Researcher: The target is a YbjN domain-containing protein from Deinococcus: MNRRIRSFHLTRPAASAAGLLLLSGLSNAVAQTGAATPRPPGTAHRAVMEAARSLGPVKMSTTNSGAPLLTGEMDGLMYGIFFSGCDARGENCEDMRLVSYWDEYPVQALNTWNRTKYVGRAYLDDDGTTLDLWVNLLGGLSTQQIVDVLEWWDVAVNDFSAYLKELK

The starting design is a 68-residue minibinder: QREEEEEELEELVEELLEEMEDAGFFDFMDIFLETTSSLFSSSDDDDDEYDIFKKFFILYKKLKKKKQ

The predicted pose of the binder on its target:
């Protein structure tokens, strides 16, 4: 599902704009709820922050585009969480991306990681090595689901860090 | 152009971290966000935010390893 990776360069507000157009014949019936096509609530980024805080220090900030950004540490490894698909207030985000970075490593080693592990996508670009995990937030995650995803990340990022150390 | 931006950013971060010898990760992130906000010319055109964050993240890890 390539559409899970959202790029700010290709804005997809079609649901909002298309929903407005699709509701043009129904506007009289739903004028007081007149947002674009209603969508399920996302997951509150503050709930993610609170869950992350239970696993280590974390700080919330705002990206240049106005979306929430969390930065933190789990068992001594730094990570970031970017949110996307948020409303105009930076709320009800559709996706989050957990991510950590390392120096360059052989792409074949990253391919081996991807073939043999269930959590965390590894890849190489011009700046080095990335491990990330994209999580769908539509419909709202429970507190327990949020903590479980973060614990999966904790295991994955530490396993990956250990894996890379053995390659040296 | 992009390469020039990357070099300027890396030099700035190195200077800031040298001045903040005992700065922690969160202090570094505060400085990162304050100093790079003017470097985002348009967040709608590329994944600049991811790229800049990544470069700072990696540089911070390299500099912290040097202190140990």
């Amino acid at each position: 599902m390539n559409r899970r990776i959202r790029s700010f360069h290709l804005t997809r507000p079609a649901a909002s704009a298309a929903g407005l157009l699709l509701l043009s014949g129904l506007s009289n019936a739903v004028a007081q709820t007149g947002a674009a096509t209603p969508r399920p609530p996302g997951t509150a980024h503050r709930a993610v922050m609170e869950a992350a805080r239970s696993l280590g220090p974390v700080k919330m900030s705002t990206t240049n585009s106005g979306a929430p950004l969390l930065t933190g540490e789990m068992d001594g490894l730094m990570y970031g969480i970017f949110f996307s698909g948020c409303d105009a207030r930076g709320e009800n985000c559709e996706d989050m991306r957990l991510v950590s970075y390392w120096d360059e490593y052989p792409v074949q080693a990253l391919n081996t990681w991807n073939r043999t592990k269930y959590v965390g996508r590894a890849y190489l670009d011009d700046d080095g090595t990335t491990l990330d995990l994209w999580v769908n937030l539509l419909g709202g995650l429970s507190t327990q689901q949020i903590v479980d995803v973060l614990e999966w990340w904790d295991v994955a990022v530490n396993d990956f860090s250990a894996y890379l150390k053995e390659l040296k | 152009q992009r390469e020039e931006e990357e070099e300027e950013l890396e030099e700035l971060v190195e200077e800031l971290l040298e001045e903040m010898e005992d700065a922690g990760f969160f202090d570094f992130m505060d400085i990162f966000l304050e100093t790079t906000s003017s470097l985002f010319s348009s967040s709608d055109d590329d994944d600049d935010e991811y790229d800049i964050f990544k470069k700072f993240f990696i540089l911070y890890k390299k500099l912290k390893k040097k202190k140990q």

How does it sit on the target?

Modeller: It has no reliably predicted placement. All structures and outcomes here come from computation, not measurement.

Researcher: Each trial alters the baseline, the best binder so far. How does E to D at position 49 affect the favourability of binding?

Modeller: It is predicted to go up, and this becomes the baseline. The binder now settles into place, with D49 in its third helix hydrogen-bonding to target T63 and S65, including the S65 backbone. The shorter side chain plausibly holds its carboxylate at a better distance for these groups.

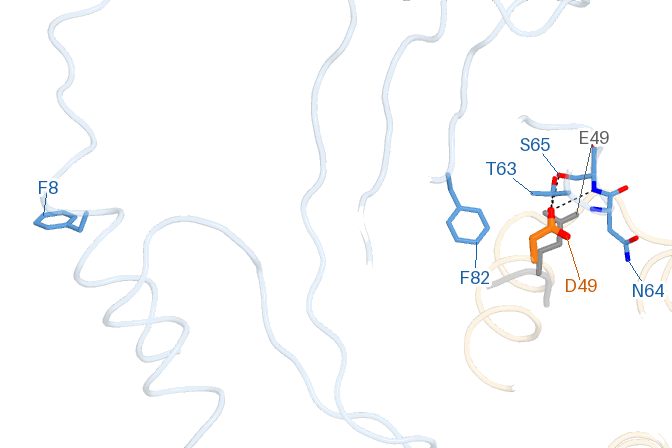
E to D at position 49, with the old side chain gray, the new one orange, and target residues including T63, N64 and S65 blue. Only one of the repeated predictions is pictured each time, with dashes for its possible hydrogen bonds; the text counts only contacts that most of the models share.

Researcher: Suppose I claim that D to Y at 46 with D to K at 51 makes a better binder. Do you agree?

Modeller: I disagree; predicted binding is about equal, so the baseline stays. Binder position 46 trades a hydrogen bond to target S65 for one to the F83 backbone, plus packing on S84. Binder K51 removes a like-charge pairing with target D127, but binder K54 loses its salt bridge there. These changes may cancel.

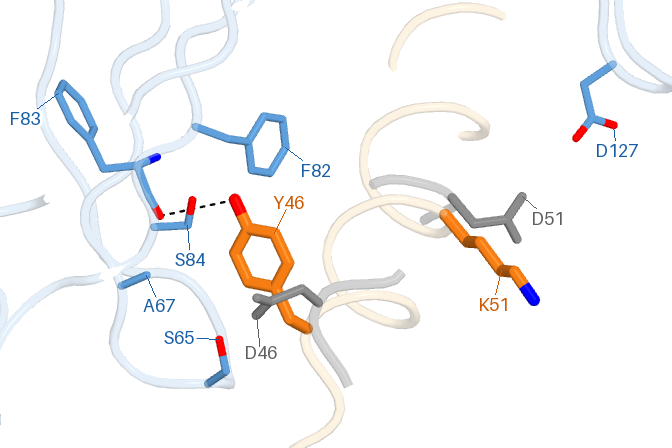
D to Y at 46 and D to K at 51, with target S65, F83, S84 and D127.

Researcher: Might F to P at 26 with Y to D at 50 bind more poorly?

Modeller: No, similar binding is expected, and neither is kept. Binder P26 gives up contact with target P57, V58, K59 and G72, while binder D50 retains target F82 but loses R97 and W134. The pose shifts, bringing binder F28 and F32 onto target M78, which may compensate.

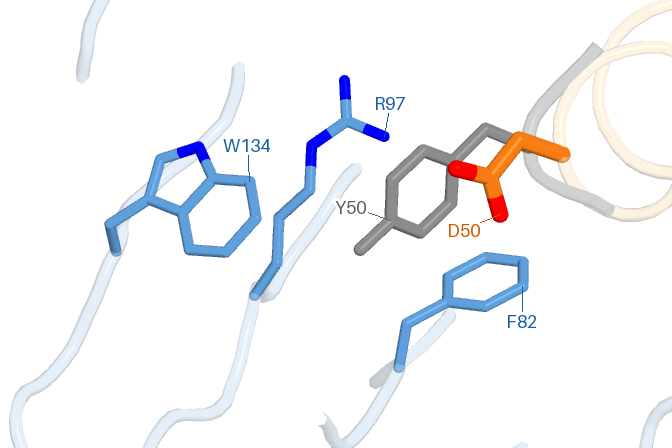
Y to D at 50, with target F82, R97 and W134.

Researcher: Does K to E at both 54 and 61 make the binder stickier?

Modeller: No, it is modelled as about equally sticky, and the baseline stands. Binder position 54 swaps salt bridges with target D125 and D127 for like-charge proximity, and 61 loses its hydrogen bond to the target Y101 backbone. The contacts don't explain why this is tolerated.

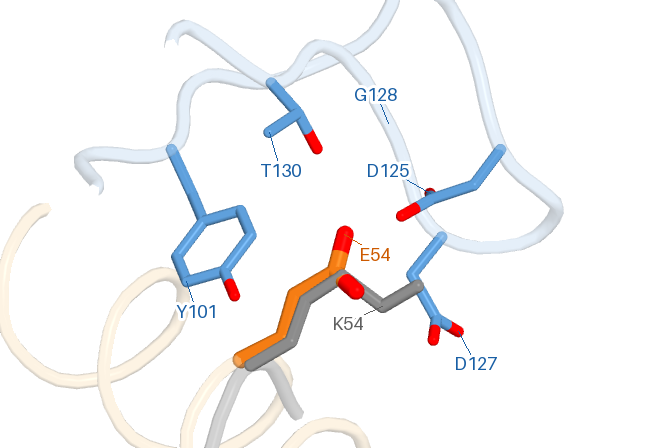
K to E at 54, with target Y101, D125 and D127.

Researcher: Do F to M at 53, F to H at 57 and K to I at 65 hurt or help?

Modeller: They hurt predicted binding and are dropped. In the baseline, binder F53 lies against target L69, T71, G80, F82 and Y101, and binder F57 against target M78, Y79, S100 and Y101; binder K65 only grazes target D103. The variant has no dependable placement, perhaps because this largely nonpolar surface suits phenyl rings.

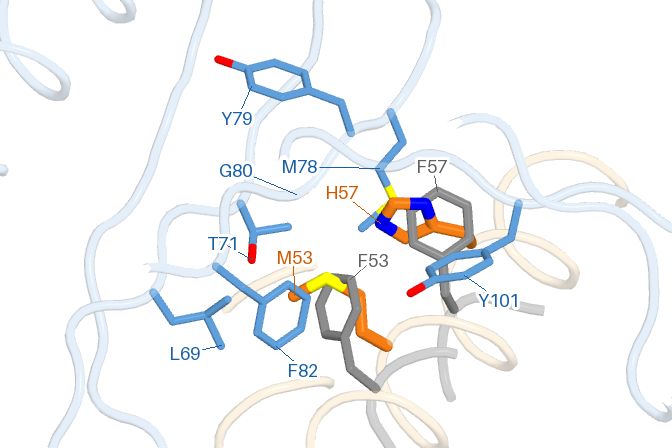
F to M at 53 and F to H at 57, with target L69, M78, F82 and Y101.

Researcher: Stronger or weaker: Y to I at 50, F to R at 57 and K to M at 61?

Modeller: Far weaker, by prediction, so the baseline stays. No clear pose remains, where binder Y50 had covered target F82, R97 and W134, and binder F57 and K61 had met target M78 and Y101. Burying a charged arginine could be costly, though no substitution is isolated.

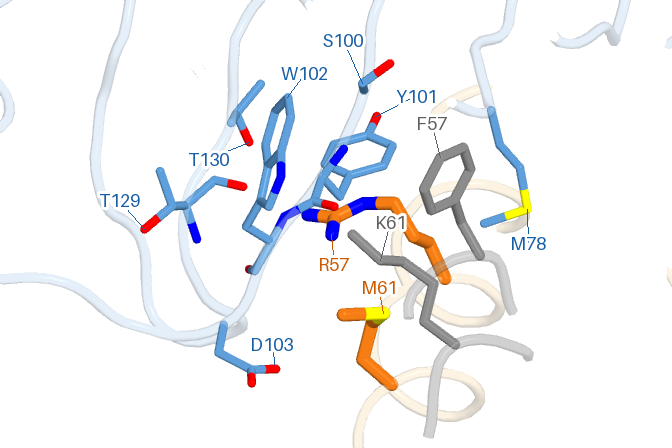
F to R at 57 and K to M at 61, overlaid on the earlier pose, with target M78, S100 and Y101.

Researcher: What happens to the favourability of binding with S to G at 42 and D to P at 46?

Modeller: It is computed to rise, and both carry forward. Binder position 42 has no lasting contact either way, and P46 only brushes target S65, where D46 made a hydrogen bond. Contacts don't explain the gain; a flexible loop glycine and a proline starting the third helix may favor a useful backbone shape.

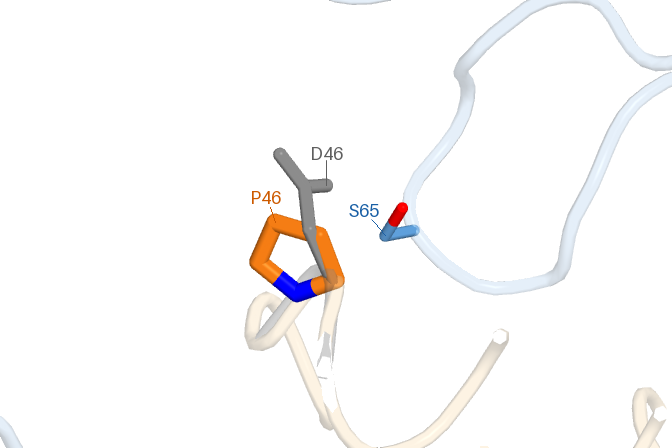
D to P at 46 beside target S65, with the old binder overlaid on the new pose.

Researcher: Agree or disagree: E to Q at 5 with E to M at 8 gives a better binder?

Modeller: Disagree; the prediction is about equal, and neither is kept. Both sit in the binder's first helix, without steady target contact before or after.

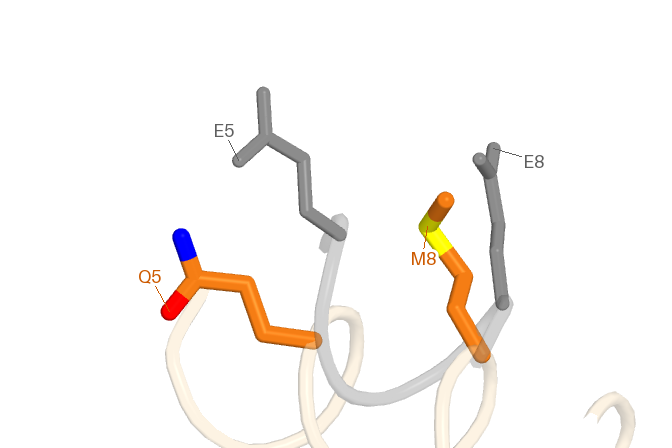
E to Q at 5 and E to M at 8, with the old binder overlaid on the new pose and no target residue nearby.

Researcher: Would you expect poorer binding from E to A at 5, E to F at 8 and L to I at 16?

Modeller: No, I expect similar binding, so the baseline holds. Neither the old nor the new side chains at these first-helix positions engage the target consistently.

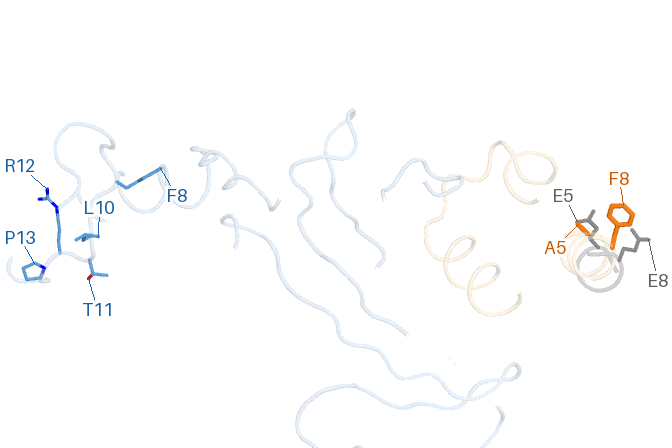
E to A at 5 and E to F at 8, with target L10, T11, R12 and P13.

Researcher: Is the binder stickier with T to I at 36, F to H at 53 and K to I at 54?

Modeller: No, it is predicted to be far less sticky, and these are discarded. The pose becomes uncertain. Binder T36 had only skimmed target N64, but H53 puts a polar ring where phenylalanine met target L69 and F82, and binder I54 cannot form salt bridges with target D125 and D127. Either loss could contribute.

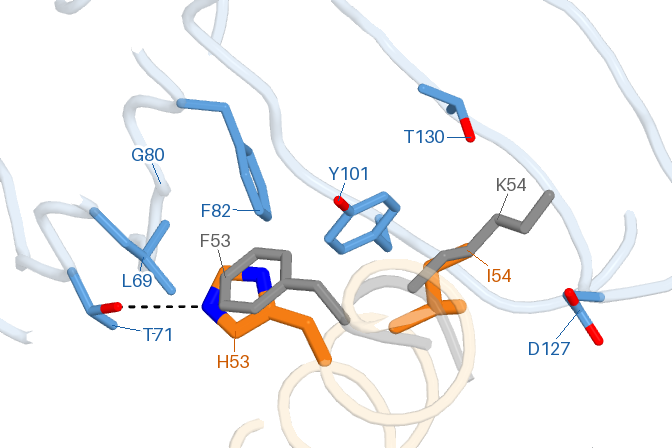
F to H at 53 and K to I at 54, with target L69, F82, Y101 and D127.

Researcher: Say whether F to L at 26 with D to L at 44 hurts or helps.

Modeller: The pair helps modelled binding and joins the baseline. L26, in the binder's second helix, keeps the ring's contacts and adds target E73. Binder loop position 44 still just grazes target S65. Elsewhere, binder D27 gains a salt bridge to target K59, and binder S37 and D49 gain hydrogen bonds to target N64. Neither substitution can take sole credit.

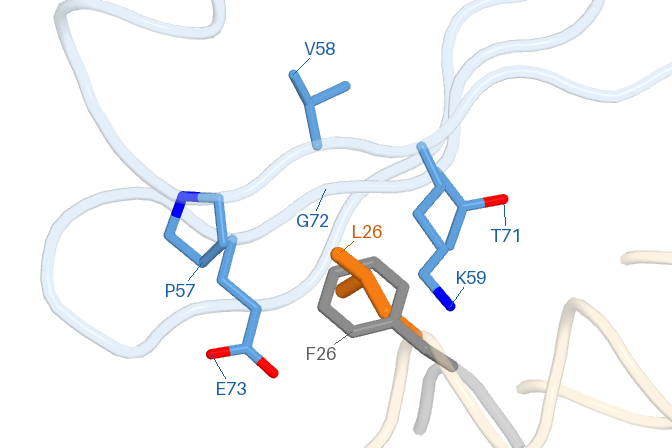
F to L at 26, with target P57, V58, K59, T71, G72 and E73.

Researcher: Which word fits F to L at 32, Y to Q at 50 and I to L at 58: stronger or weaker?

Modeller: Stronger, as predicted binding goes, and all are kept. Binder Q50 stays against target F82 and loses W134, but its amide hydrogen-bonds to R97, where tyrosine only packed. Binder L58 adds target W102 to Y101 and D127. Either could help; binder position 32 has no persistent contact before or after.

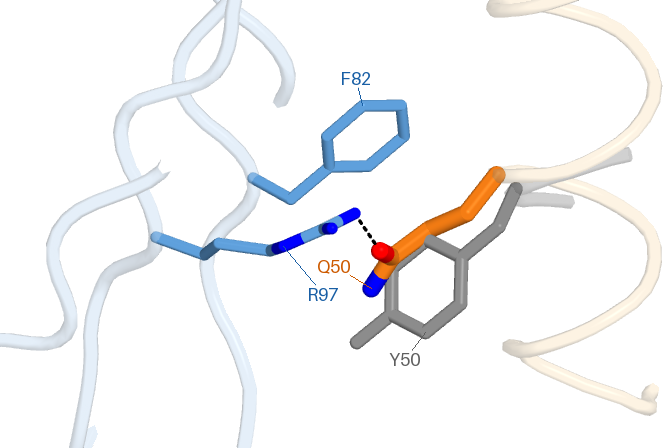
Y to Q at 50 beside target F82 and R97, with the old binder overlaid on the new pose.

Researcher: How do E to Y at 19 and F to L at 53 affect the favourability of binding?

Modeller: It goes down in the prediction, so neither is kept. Binder position 19 remains disengaged. Binder L53 holds target L69 and F82 but no longer reaches G80 or Y101, suggesting that leucine underfills the site.

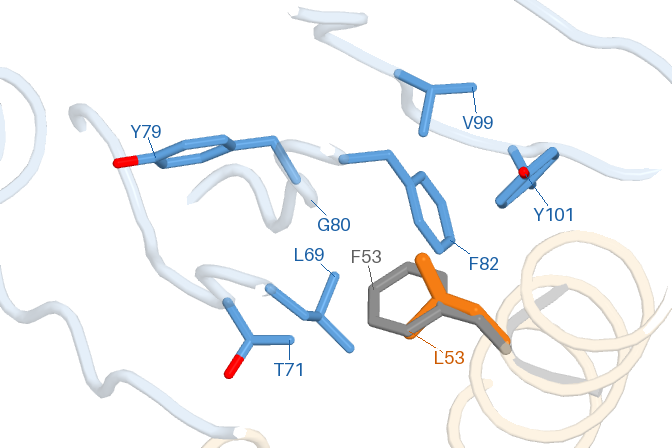
F to L at 53, with target L69, G80, F82 and Y101.

Researcher: Take the claim that S to G at 41, S to T at 43 and D to T at 45 improve the binder. Do you agree?

Modeller: I agree; it is predicted to bind far better and becomes the baseline. This binder loop previously only skimmed target N64 and S65. Now the pose shifts, and binder G42, T43 and L44 form backbone hydrogen bonds with target N64, while binder S37 loses its bond there. The substitutions may jointly reshape the loop to fit.

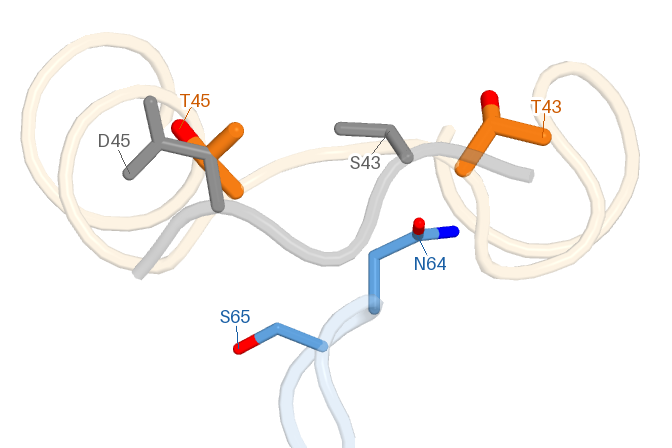
S to T at 43 and D to T at 45, with target N64 and S65.

Researcher: Might D to K at 51 alone bind more poorly?

Modeller: Yes, poorer binding is expected, and the baseline stays. Neither side chain contacts the target steadily, yet binder F53 loses target T71 and binder K54 loses its salt bridge to target D127. Earlier trials lose that bridge without penalty, so the cause is unclear.

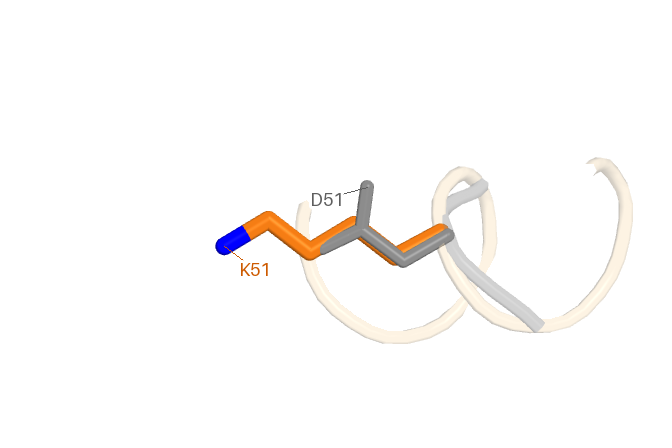
D to K at 51, with no target residue close enough to draw.

Researcher: Do D to H at 49, F to M at 53 and K to E at 54 make it stickier?

Modeller: No, far less sticky in the model, and they are dropped. Binder H49 bonds to target N64 but loses the hydrogen bonds to T63 and S65. Binder M53 loses target T71 and Y101, and binder E54 faces the negative target D125 and D127. That reversal is tolerated in an earlier trial, so the other substitutions may matter more.

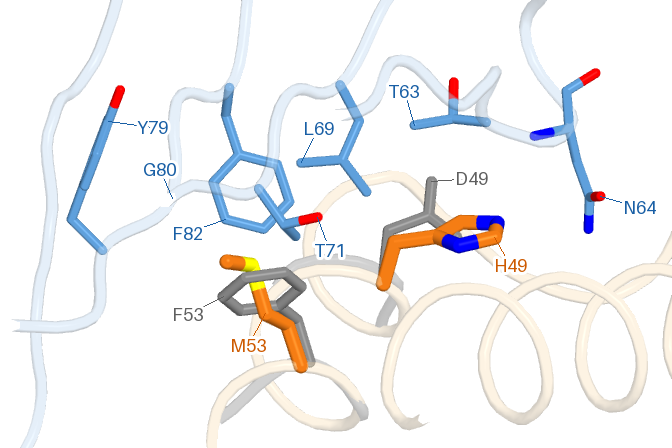
F to M at 53 and D to H at 49, with target T63, N64, L69, T71 and F82.

Researcher: Does T to I at 43 with F to L at 57 help or hurt?

Modeller: It greatly hurts predicted binding, so the baseline stands. The pose shifts, and binder positions 43 and 44 lose their backbone hydrogen bonds to target N64. Binder L57 keeps target M78 and Y101 but loses Y79 and S100. Both the loosened loop and the smaller side chain may contribute.

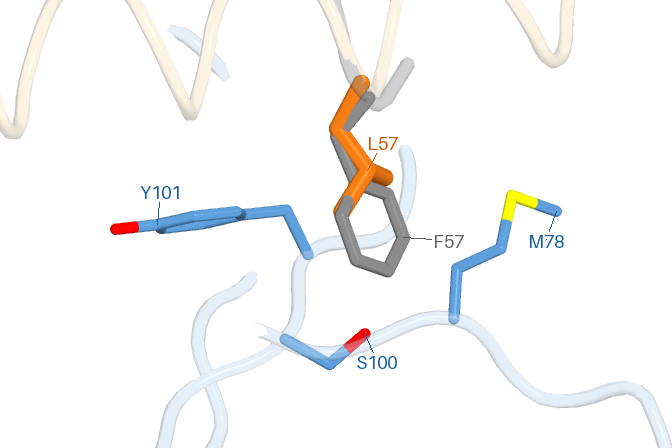
F to L at 57 beside target M78, S100 and Y101, with the old binder overlaid on the new pose.

Researcher: Which design is best overall?

Modeller: The baseline formed by the substitutions at 41, 43 and 45. It has a confidently modelled interface and is predicted to bind far better than the start: QREEEEEELEELVEELLEEMEDAGFLDFMDILLETTSSLFGGTLTPDDDQDIFKKFFLLYKKLKKKKQ

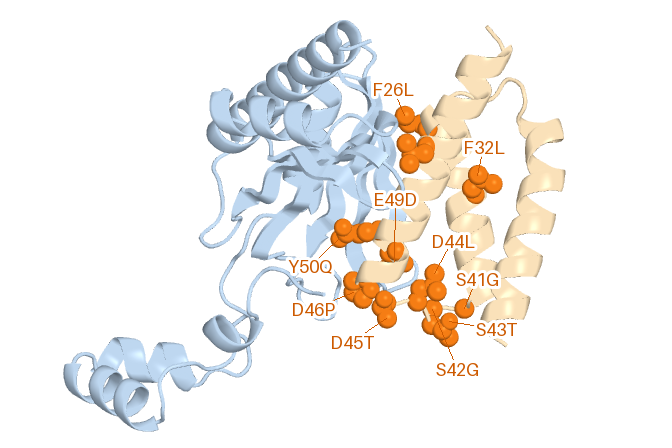
The final complex, with the target pale blue, the binder pale orange, and side chains that differ from the start as orange spheres.

Researcher: What does this target want from a binder?

Modeller: The predictions favor phenylalanines at binder positions 53 and 57, covering the target's strands around L69, M78, F82 and Y101. They favor a short carboxylate at binder 49 for target T63 and S65, and a glycine-containing loop, followed by proline at 46, that offers its backbone to target N64.

Around that core, the favored binder has leucines at 26 and 58 for packing, glutamine at 50 for target R97, and lysine at 54 for target D125 and D127, though positions 26, 50 and 54 tolerate some change.

Avoid replacing either central phenylalanine: every trial that does so fares worse, although always alongside other substitutions. The predictions also disfavor lysine at binder 51 in the final design, even though it makes no steady contact.